Designing a nanobody against a DUF3791 domain-containing protein from Prevotellaceae

Target sequence: MDAKLKDMAEYIVIAIHEFAKRHQLEEEQAYRYLNHYKAIDFLENQYDVAHTQSFDDIIEGLTALCQRHGGALV

Starting nanobody, numbered sequentially along the chain: QVQLQESGGGLVQAGGSLRLSCTTSGFTDPFALLSWFRQAPGEEREFVGEILVFDGSTRYADSVKGRFTISRDNAKNTFYLQMNSLKTEDTAVYYCARGNIKRKDLTRPEYYDPWGQGTQVTVSS

Predicted structure:
């Protein structure tokens, strides 16, 4: 596996975990929500910039991104 | 620091069209917005519309929806406000400003920094 692809996959897994913790969800529920509202696409396409920010900042941003697409979590 | 500058303002007859430009030094935050506001004399700055830099999605104030379109030239860090079917009540100084989708109310001018210096649009009857 390419080293960057592995690092990105691990980052996305951690982001899902942190999002689940922030919103009191199971990890599977968090993944489905993030994926539905295009936040997984965001993490994949913006990895180079996103992983340099704190998880608190990224989770706040993902919450807002999902809300923009119609998500109910705040 | 990000720098913004508007251009393209002028005098136009009601029913006409005008395209404004906002030249940027670029954005590094993936959650950044570029928004357009306007200010008529004696009024507060009024939200016109916004574009999410990441995905190009747009939102508009009801008063301009269907008449104004925001777009971007990715290669040149330039954003556009295309204004069609202009009305005399569209007369104002138009500003572009940087925001962030993490703010709760994106229509509030205090959540934007920096601002361009503004360009005058005058719509005559």
């Amino acid at each position: 596996m390419d080293a960057k692809l592995k690092d990105m996959a691990e980052y996305i897994v951690i982001a899902i975990h942190e999002f689940a913790k922030r919103h009191q969800l199971e990890e599977e529920q968090a993944y489905r929500y993030l994926n539905h509202y295009k936040a997984i696409d965001f993490l994949e396409n913006q990895y180079d910039v996103a992983h340099t920010q704190s998880f608190d900042d990224i989770i706040e941003g993902l919450t807002a991104l999902c809300q923009r697409h119609g998500g109910a979590l705040v | 620091q990000v720098q913004l500058q508007e251009s393209g303002g002028g005098l136009v007859q009601a029913g006409g069209s005008l395209r404004l430009s906002c030249t940027t030094s670029g954005f590094t935050d993936p959650f950044a917005l570029l928004s357009w506001f306007r200010q008529a004399p004696g009024e507060e700055r009024e939200f016109v519309g916004e574009i999410l830099v990441f995905d190009g999605s747009t939102r508009y104030a009801d008063s301009v929806k269907g008449r104004f379109t925001i777009s971007r030239d990715n290669a040149k860090n330039t954003f556009y406000l295309q204004m069609n079917s202009l009305k005399t009540e569209d007369t104002a100084v138009y500003y572009c400003a940087r925001g962030n989708i993490k703010r709760k109310d994106l229509t509030r001018p205090e959540y934007y920094d920096p601002w361009g210096q503004g360009t005058q649009v005058t719509v005559s009857s």

No experiment stands behind these structures or binding outcomes; all are computed predictions.

1. Problem: Binder Asp29, in CDR1, only grazes target Gln53. Is D29A likely to harm binding? Solution: Yes, likely very harmful, so the starting design remains the parent. Ala29 makes no steady contact, and binder Pro30 leaves target Gln46, although binder Phe54 gains target Asn45. Aspartate may help shape the loop.

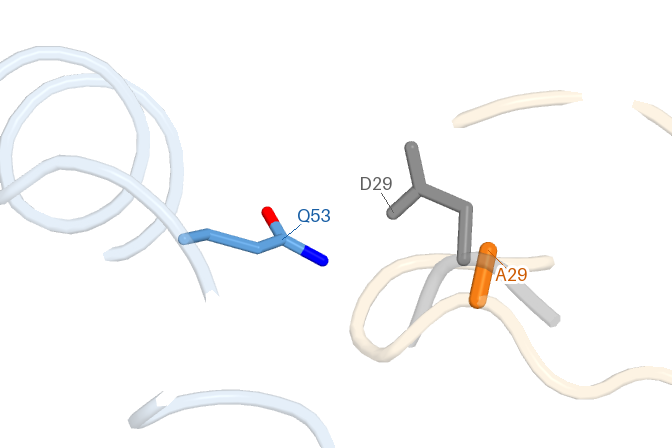
D29A near target Gln53, with the old side chain gray, the new one orange and target residues blue. Only one of the repeated predictions is pictured each time, with dashes for its possible hydrogen bonds; some don't hold up in repeat predictions, and the text doesn't count them.

2. Problem: Binder Phe31 rests on target Phe42 and Gly61, and binder Leu52, in CDR2, on target Arg68. With F31I+L52H, does the binder hold on differently? Solution: Yes, its predicted hold is far weaker, and no reliable pose emerges. Losing the aromatic ring or making position 52 more polar could be responsible.

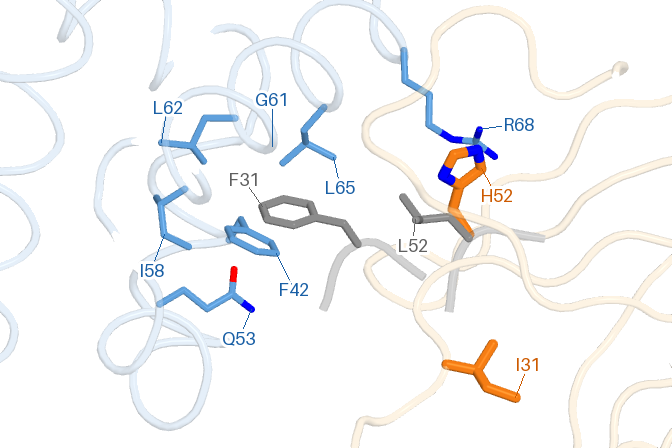
F31I+L52H laid onto the parent's pose, near target Phe42, Gly61 and Arg68.

3. Problem: Binder Phe31 meets target Phe42 and Gly61, while binder Glu50 forms a salt bridge with target Arg68. Is F31W+E50D harmful or helpful to the complex? Solution: Predicted helpful, and this design becomes the parent. Trp31 adds packing against target Leu62 and a hydrogen bond to target Gln53, while Asp50 keeps the bridge. The larger ring plausibly fills the space beside the target's glycine better, though neither change is tested alone.

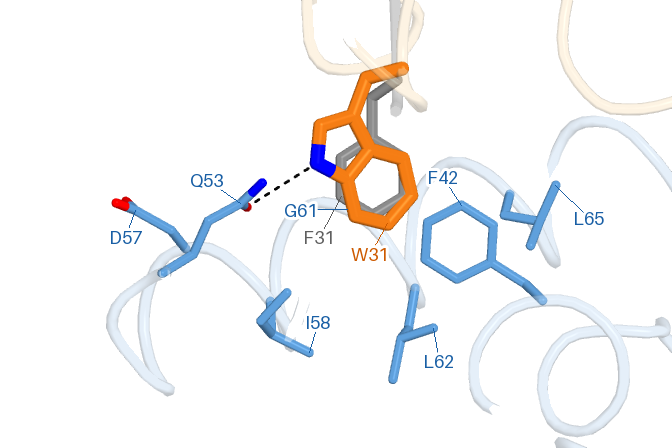
F31W among target Phe42, Gln53, Gly61 and Leu62.

4. Problem: Binder Asp55 and Ser57 hydrogen-bond to target His69 and Arg68, respectively. Is D55E+S57Y likely to harm binding? Solution: No, likely beneficial, and both changes carry forward. Glu55 keeps its hydrogen bond and packs against target Phe42 and His69. Tyr57 retains a backbone bond to target Arg68 and lies against that residue and His69. Together, the larger side chains probably bury more surface.

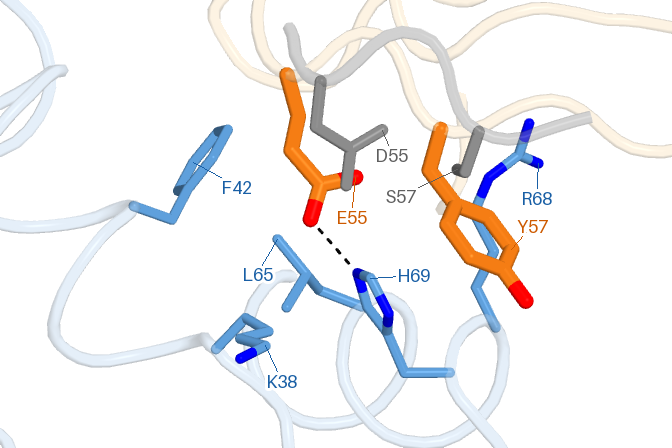
D55E+S57Y beside target Phe42, Arg68 and His69.

5. Problem: Binder Pro30 sits against target Phe42, Gln46 and Val49. If we swap in P30L, does the hold change? Solution: Yes, the binder is predicted to hold on better, giving a new parent. Leu30 reaches target Ala50 in place of Val49. Binder Trp31 gains target Leu65 but loses its Gln53 bond, and binder Phe54 gains a backbone bond to target Gln46. Replacing rigid proline may let the loop settle against this largely nonpolar patch.

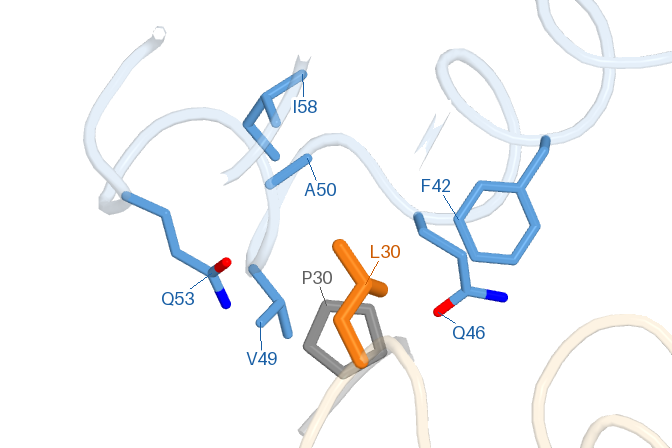
P30L with target Phe42, Gln46, Val49 and Ala50.

6. Problem: Binder Leu30 covers target Phe42, Gln46 and Ala50, and binder Tyr57 covers target Arg68 and His69. Is L30G+Y57N harmful or helpful? Solution: Very harmful in the prediction, so the parent stays. Asn57 keeps both partners, but Gly30 hardly reaches the target, and binder Trp31 and Leu52 leave target Leu65. Losing leucine's bulk is a plausible cause, though it is not isolated.

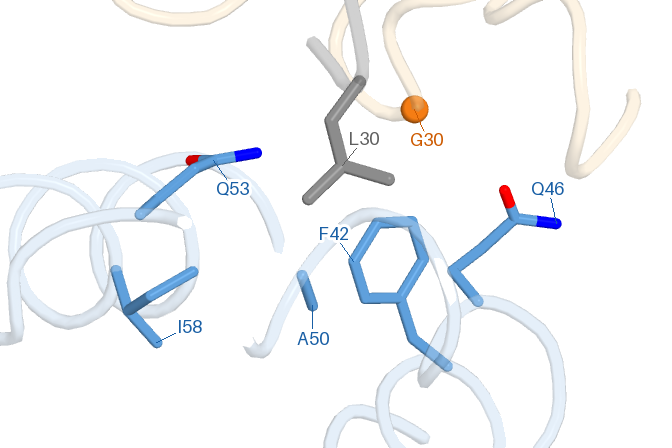
L30G facing target Phe42, Gln46 and Ala50.

7. Problem: Binder Thr58 brushes target Arg68, and binder Arg59 lies against it despite their like charges. Is T58W+R59D likely to harm binding? Solution: Yes, likely harmful. Both new residues only skim that arginine, so no salt bridge forms, and binder Leu52 and Phe54 lose packing. Arg59's long side chain may be worth its charge penalty, or tryptophan may disturb the loop.

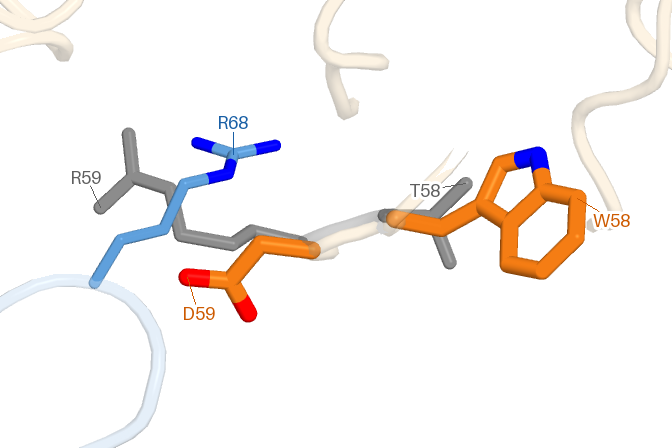
T58W+R59D near target Arg68.

8. Problem: Binder Asp50 pairs with target Arg68, which binder Thr58 scarcely meets. Does D50K+T58D alter the hold? Solution: Yes, the modelled hold is far weaker. Neither new residue makes steady contact, the pose shifts, and binder Leu52 leaves target Leu65 and Arg68. Turning a salt bridge into repulsion probably contributes.

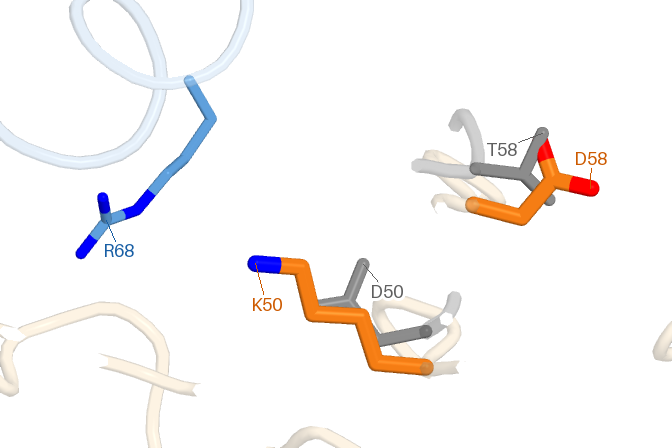
D50K+T58D near target Arg68.

9. Problem: Binder Leu30 contacts target Phe42, Gln46 and Ala50. Binder Lys102, in CDR3, forms a salt bridge with target Asp57 and lies along Glu60 and Gly61. Is L30S+K102Y harmful or helpful? Solution: Predicted very harmful, with no dependable bound arrangement. The design may suffer from giving up nonpolar packing, a charge pair, or both.

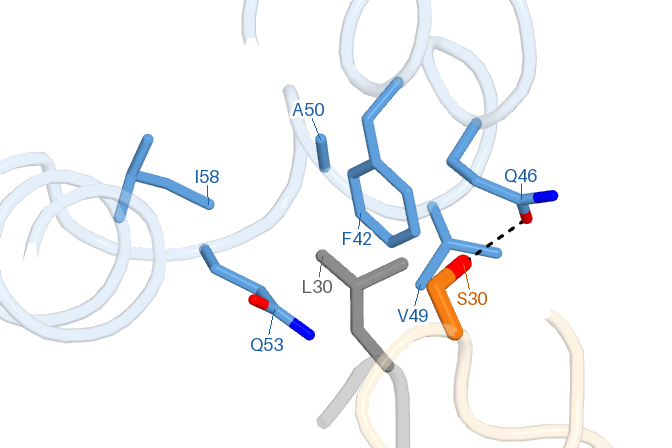
L30S with target Phe42, Gln46 and Ala50.

10. Problem: Binder Ile51 grazes target Arg68, while binder Lys102 pairs with target Asp57. Is I51M+K102F likely to harm binding? Solution: Yes, likely harmful. Met51 stays peripheral, and Phe102 lies on target Glu60, Gly61 and Ala64 without the salt bridge. This acidic stretch seems to suit a positive charge better than a ring, although methionine may also matter.

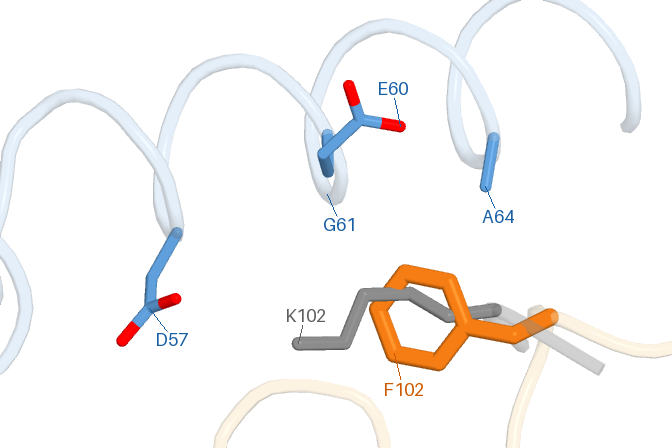
K102F beside target Asp57, Glu60, Gly61 and Ala64.

11. Problem: Binder Asp50 bridges to target Arg68, and binder Leu52 presses on target Leu65 and Arg68. With D50E+L52E, does the binder hold on differently? Solution: Yes, it is predicted to lose some hold. Both glutamates form salt bridges with that arginine. Glu52 also bonds to target His69, but binder Glu55 loses its own bond there, and packing on target Leu65 is lost. Crowding acids together may cost more than the extra bridge returns.

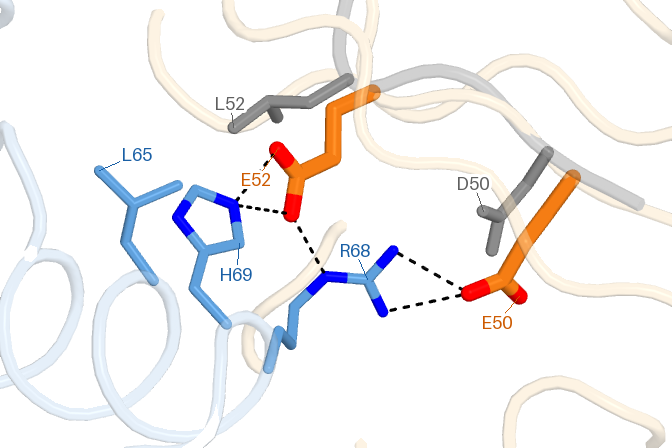
D50E+L52E with target Leu65, Arg68 and His69.

12. Problem: Binder Phe54 contacts target Gln46, and binder Lys102 pairs with target Asp57. Is F54L+K102E harmful or helpful? Solution: Harmful, as computed. Leu54 keeps the packing but loses the backbone bond, while Glu102 retains only target Gly61. Repulsion from target Asp57 and Glu60 is one likely contributor.

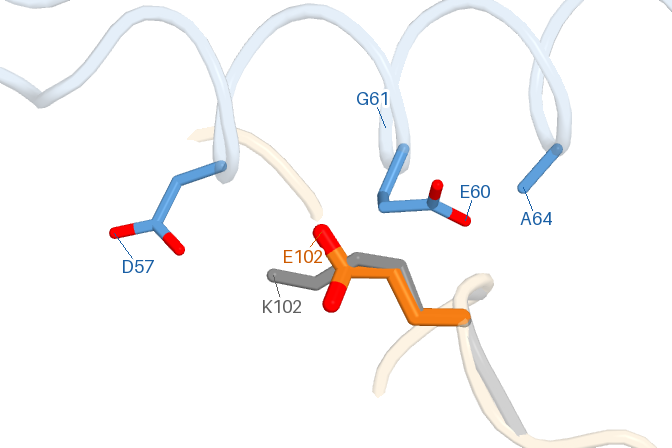
K102E near target Asp57, Glu60 and Gly61.

13. Problem: Binder Leu33 and Thr58 each touch target Arg68 only lightly. Is L33I+T58I likely to harm binding? Solution: No, likely neutral, and the parent is kept. Both isoleucines remain marginal, which may explain the tolerance. Elsewhere, binder Ile101 gains target Arg68 as binder Trp31 loses target Leu65.

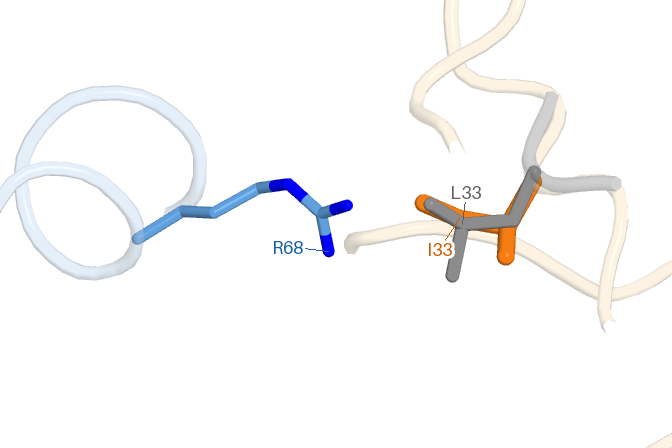
L33I near target Arg68.

14. Problem: Binder Thr58 makes only glancing contact with target Arg68. If we swap in T58Q, does the hold change? Solution: Not really; the prediction is about the same, and the parent stays. Gln58 is equally peripheral, suggesting that this side chain contributes little.

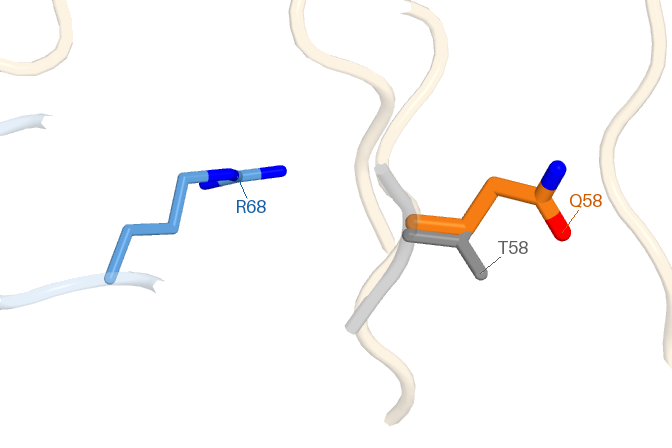
T58Q near target Arg68.

15. Problem: Binder Asp50 pairs with target Arg68, and binder Ile101 rests on target Ala64 and Leu65. Is D50E+I101V harmful or helpful? Solution: Predicted very harmful. Glu50 keeps the bridge, but Val101 trades target Leu65 for Arg68, against which binder Leu52 and Tyr57 no longer pack. Side-chain length seems to matter here, though the blame cannot be divided.

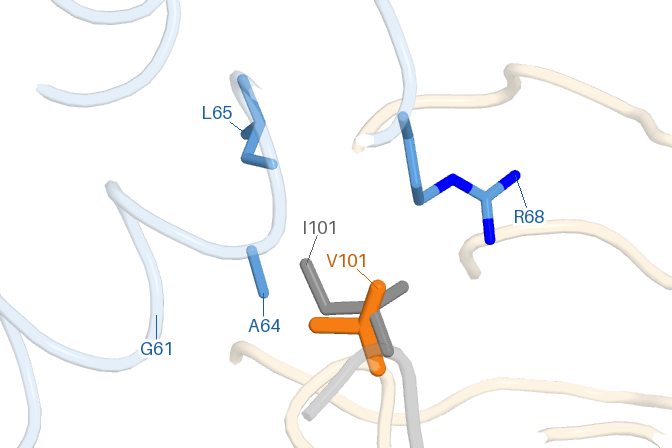
I101V with target Ala64, Leu65 and Arg68.

16. Problem: Binder Trp31 nestles among target Phe42, Ile58, Gly61, Leu62 and Leu65 and hydrogen-bonds to Asp57. Binder Glu55 bonds to target His69. Is W31A+E55Q likely to harm binding? Solution: Yes, likely very harmful, and the binder cannot be placed with confidence. Alanine would leave the ring's site largely empty, a probable cause, although glutamine may contribute.

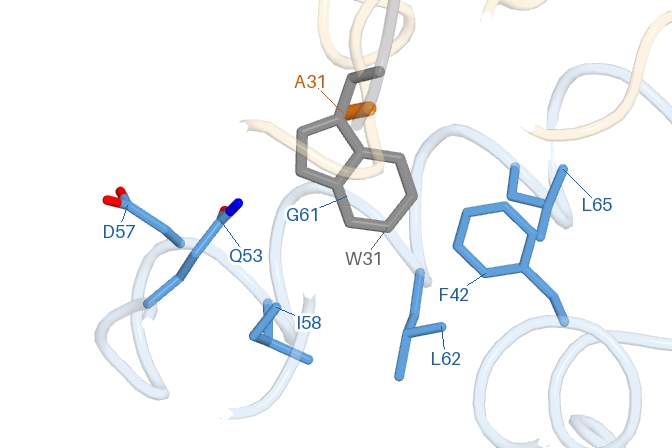
W31A among target Phe42, Ile58, Gly61, Leu62 and Leu65.

17. Problem: Binder Glu55 lies against target Phe42 and His69, hydrogen-bonding to the latter. Does E55L alter the hold? Solution: Yes, the predicted hold is far weaker. Leu55 meets target Phe42 and Leu65 but loses His69, and binder Tyr57 trades its packing on target Arg68 for contacts with Tyr37 and Lys38. Glutamate's polar tip probably helps position CDR2 in a way leucine cannot.

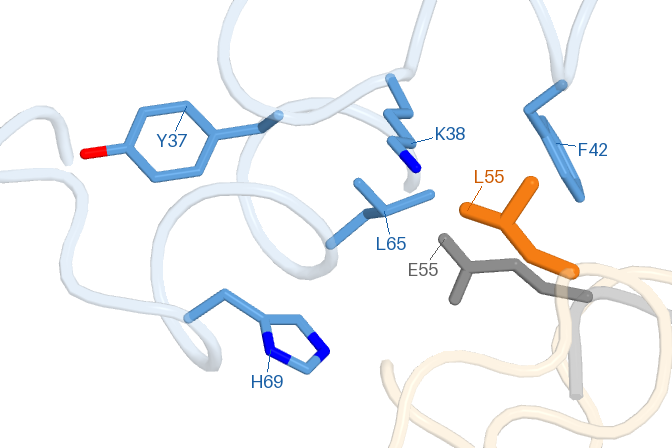
E55L with target Tyr37, Lys38, Phe42, Leu65 and His69.

18. Problem: Binder Leu52 contacts target Leu65 and Arg68, and binder Glu55 contacts target Phe42 and His69. Is L52G+E55R harmful or helpful? Solution: Very harmful in the prediction. Gly52 hardly meets the target, and Arg55 keeps only target Phe42. Lost packing, the missing hydrogen bond and a positive charge near a basic surface could all play a part.

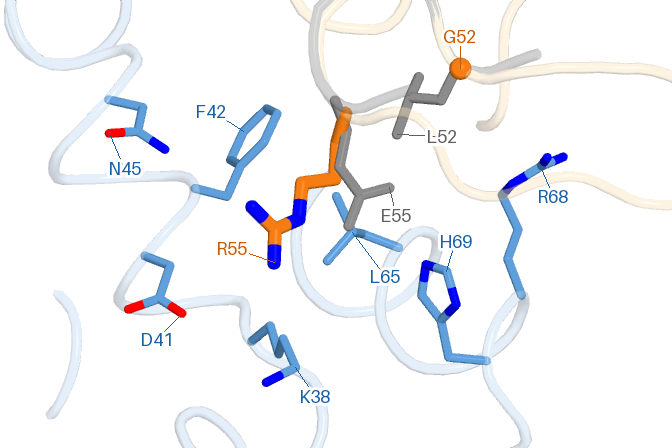
L52G+E55R near target Phe42, Leu65, Arg68 and His69.

The best overall is design 5, carrying P30L+F31W+E50D+D55E+S57Y. It has a confidently modelled interface and is predicted to bind far better than the starting nanobody.

Final sequence: QVQLQESGGGLVQAGGSLRLSCTTSGFTDLWALLSWFRQAPGEEREFVGDILVFEGYTRYADSVKGRFTISRDNAKNTFYLQMNSLKTEDTAVYYCARGNIKRKDLTRPEYYDPWGQGTQVTVSS

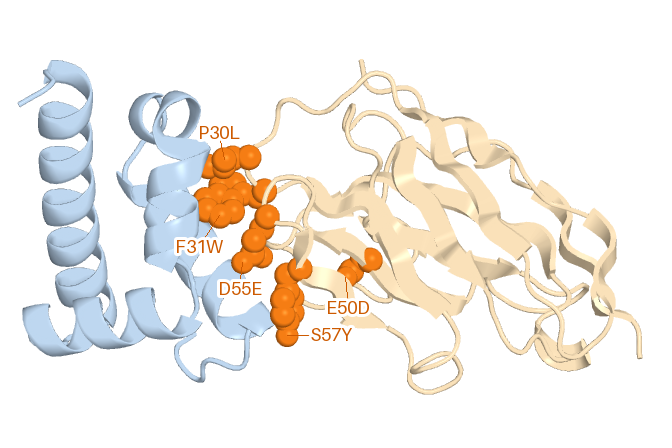
The final complex, with the target pale blue, the binder pale orange and side chains that differ from the start as orange spheres.

The predictions favor bulky, hydrophobic CDR1 side chains against the target's helices: leucine at binder position 30 over target Phe42, Gln46 and Ala50, and tryptophan at 31 among target Phe42, Ile58, Gly61, Leu62 and Leu65.

In CDR2, they favor surrounding target Arg68 with a salt bridge from binder Asp50 and packing from binder Leu52, Tyr57 and Arg59. Binder Glu55 supplies a hydrogen bond to target His69, and binder Phe54 meets target Gln46. In CDR3, isoleucine at 101 suits target Ala64 and Leu65, while lysine at 102 complements target Asp57 and Glu60. Binder position 33 tolerates isoleucine, and 58 tolerates isoleucine or glutamine.

Though much of the evidence comes from paired changes, the predictions argue against shrinking binder residues 30, 31, 52 or 101, making 52 polar, or giving up the charges at 50, 55, 59 or 102. They also favor keeping binder Asp29, despite how little it touches the target.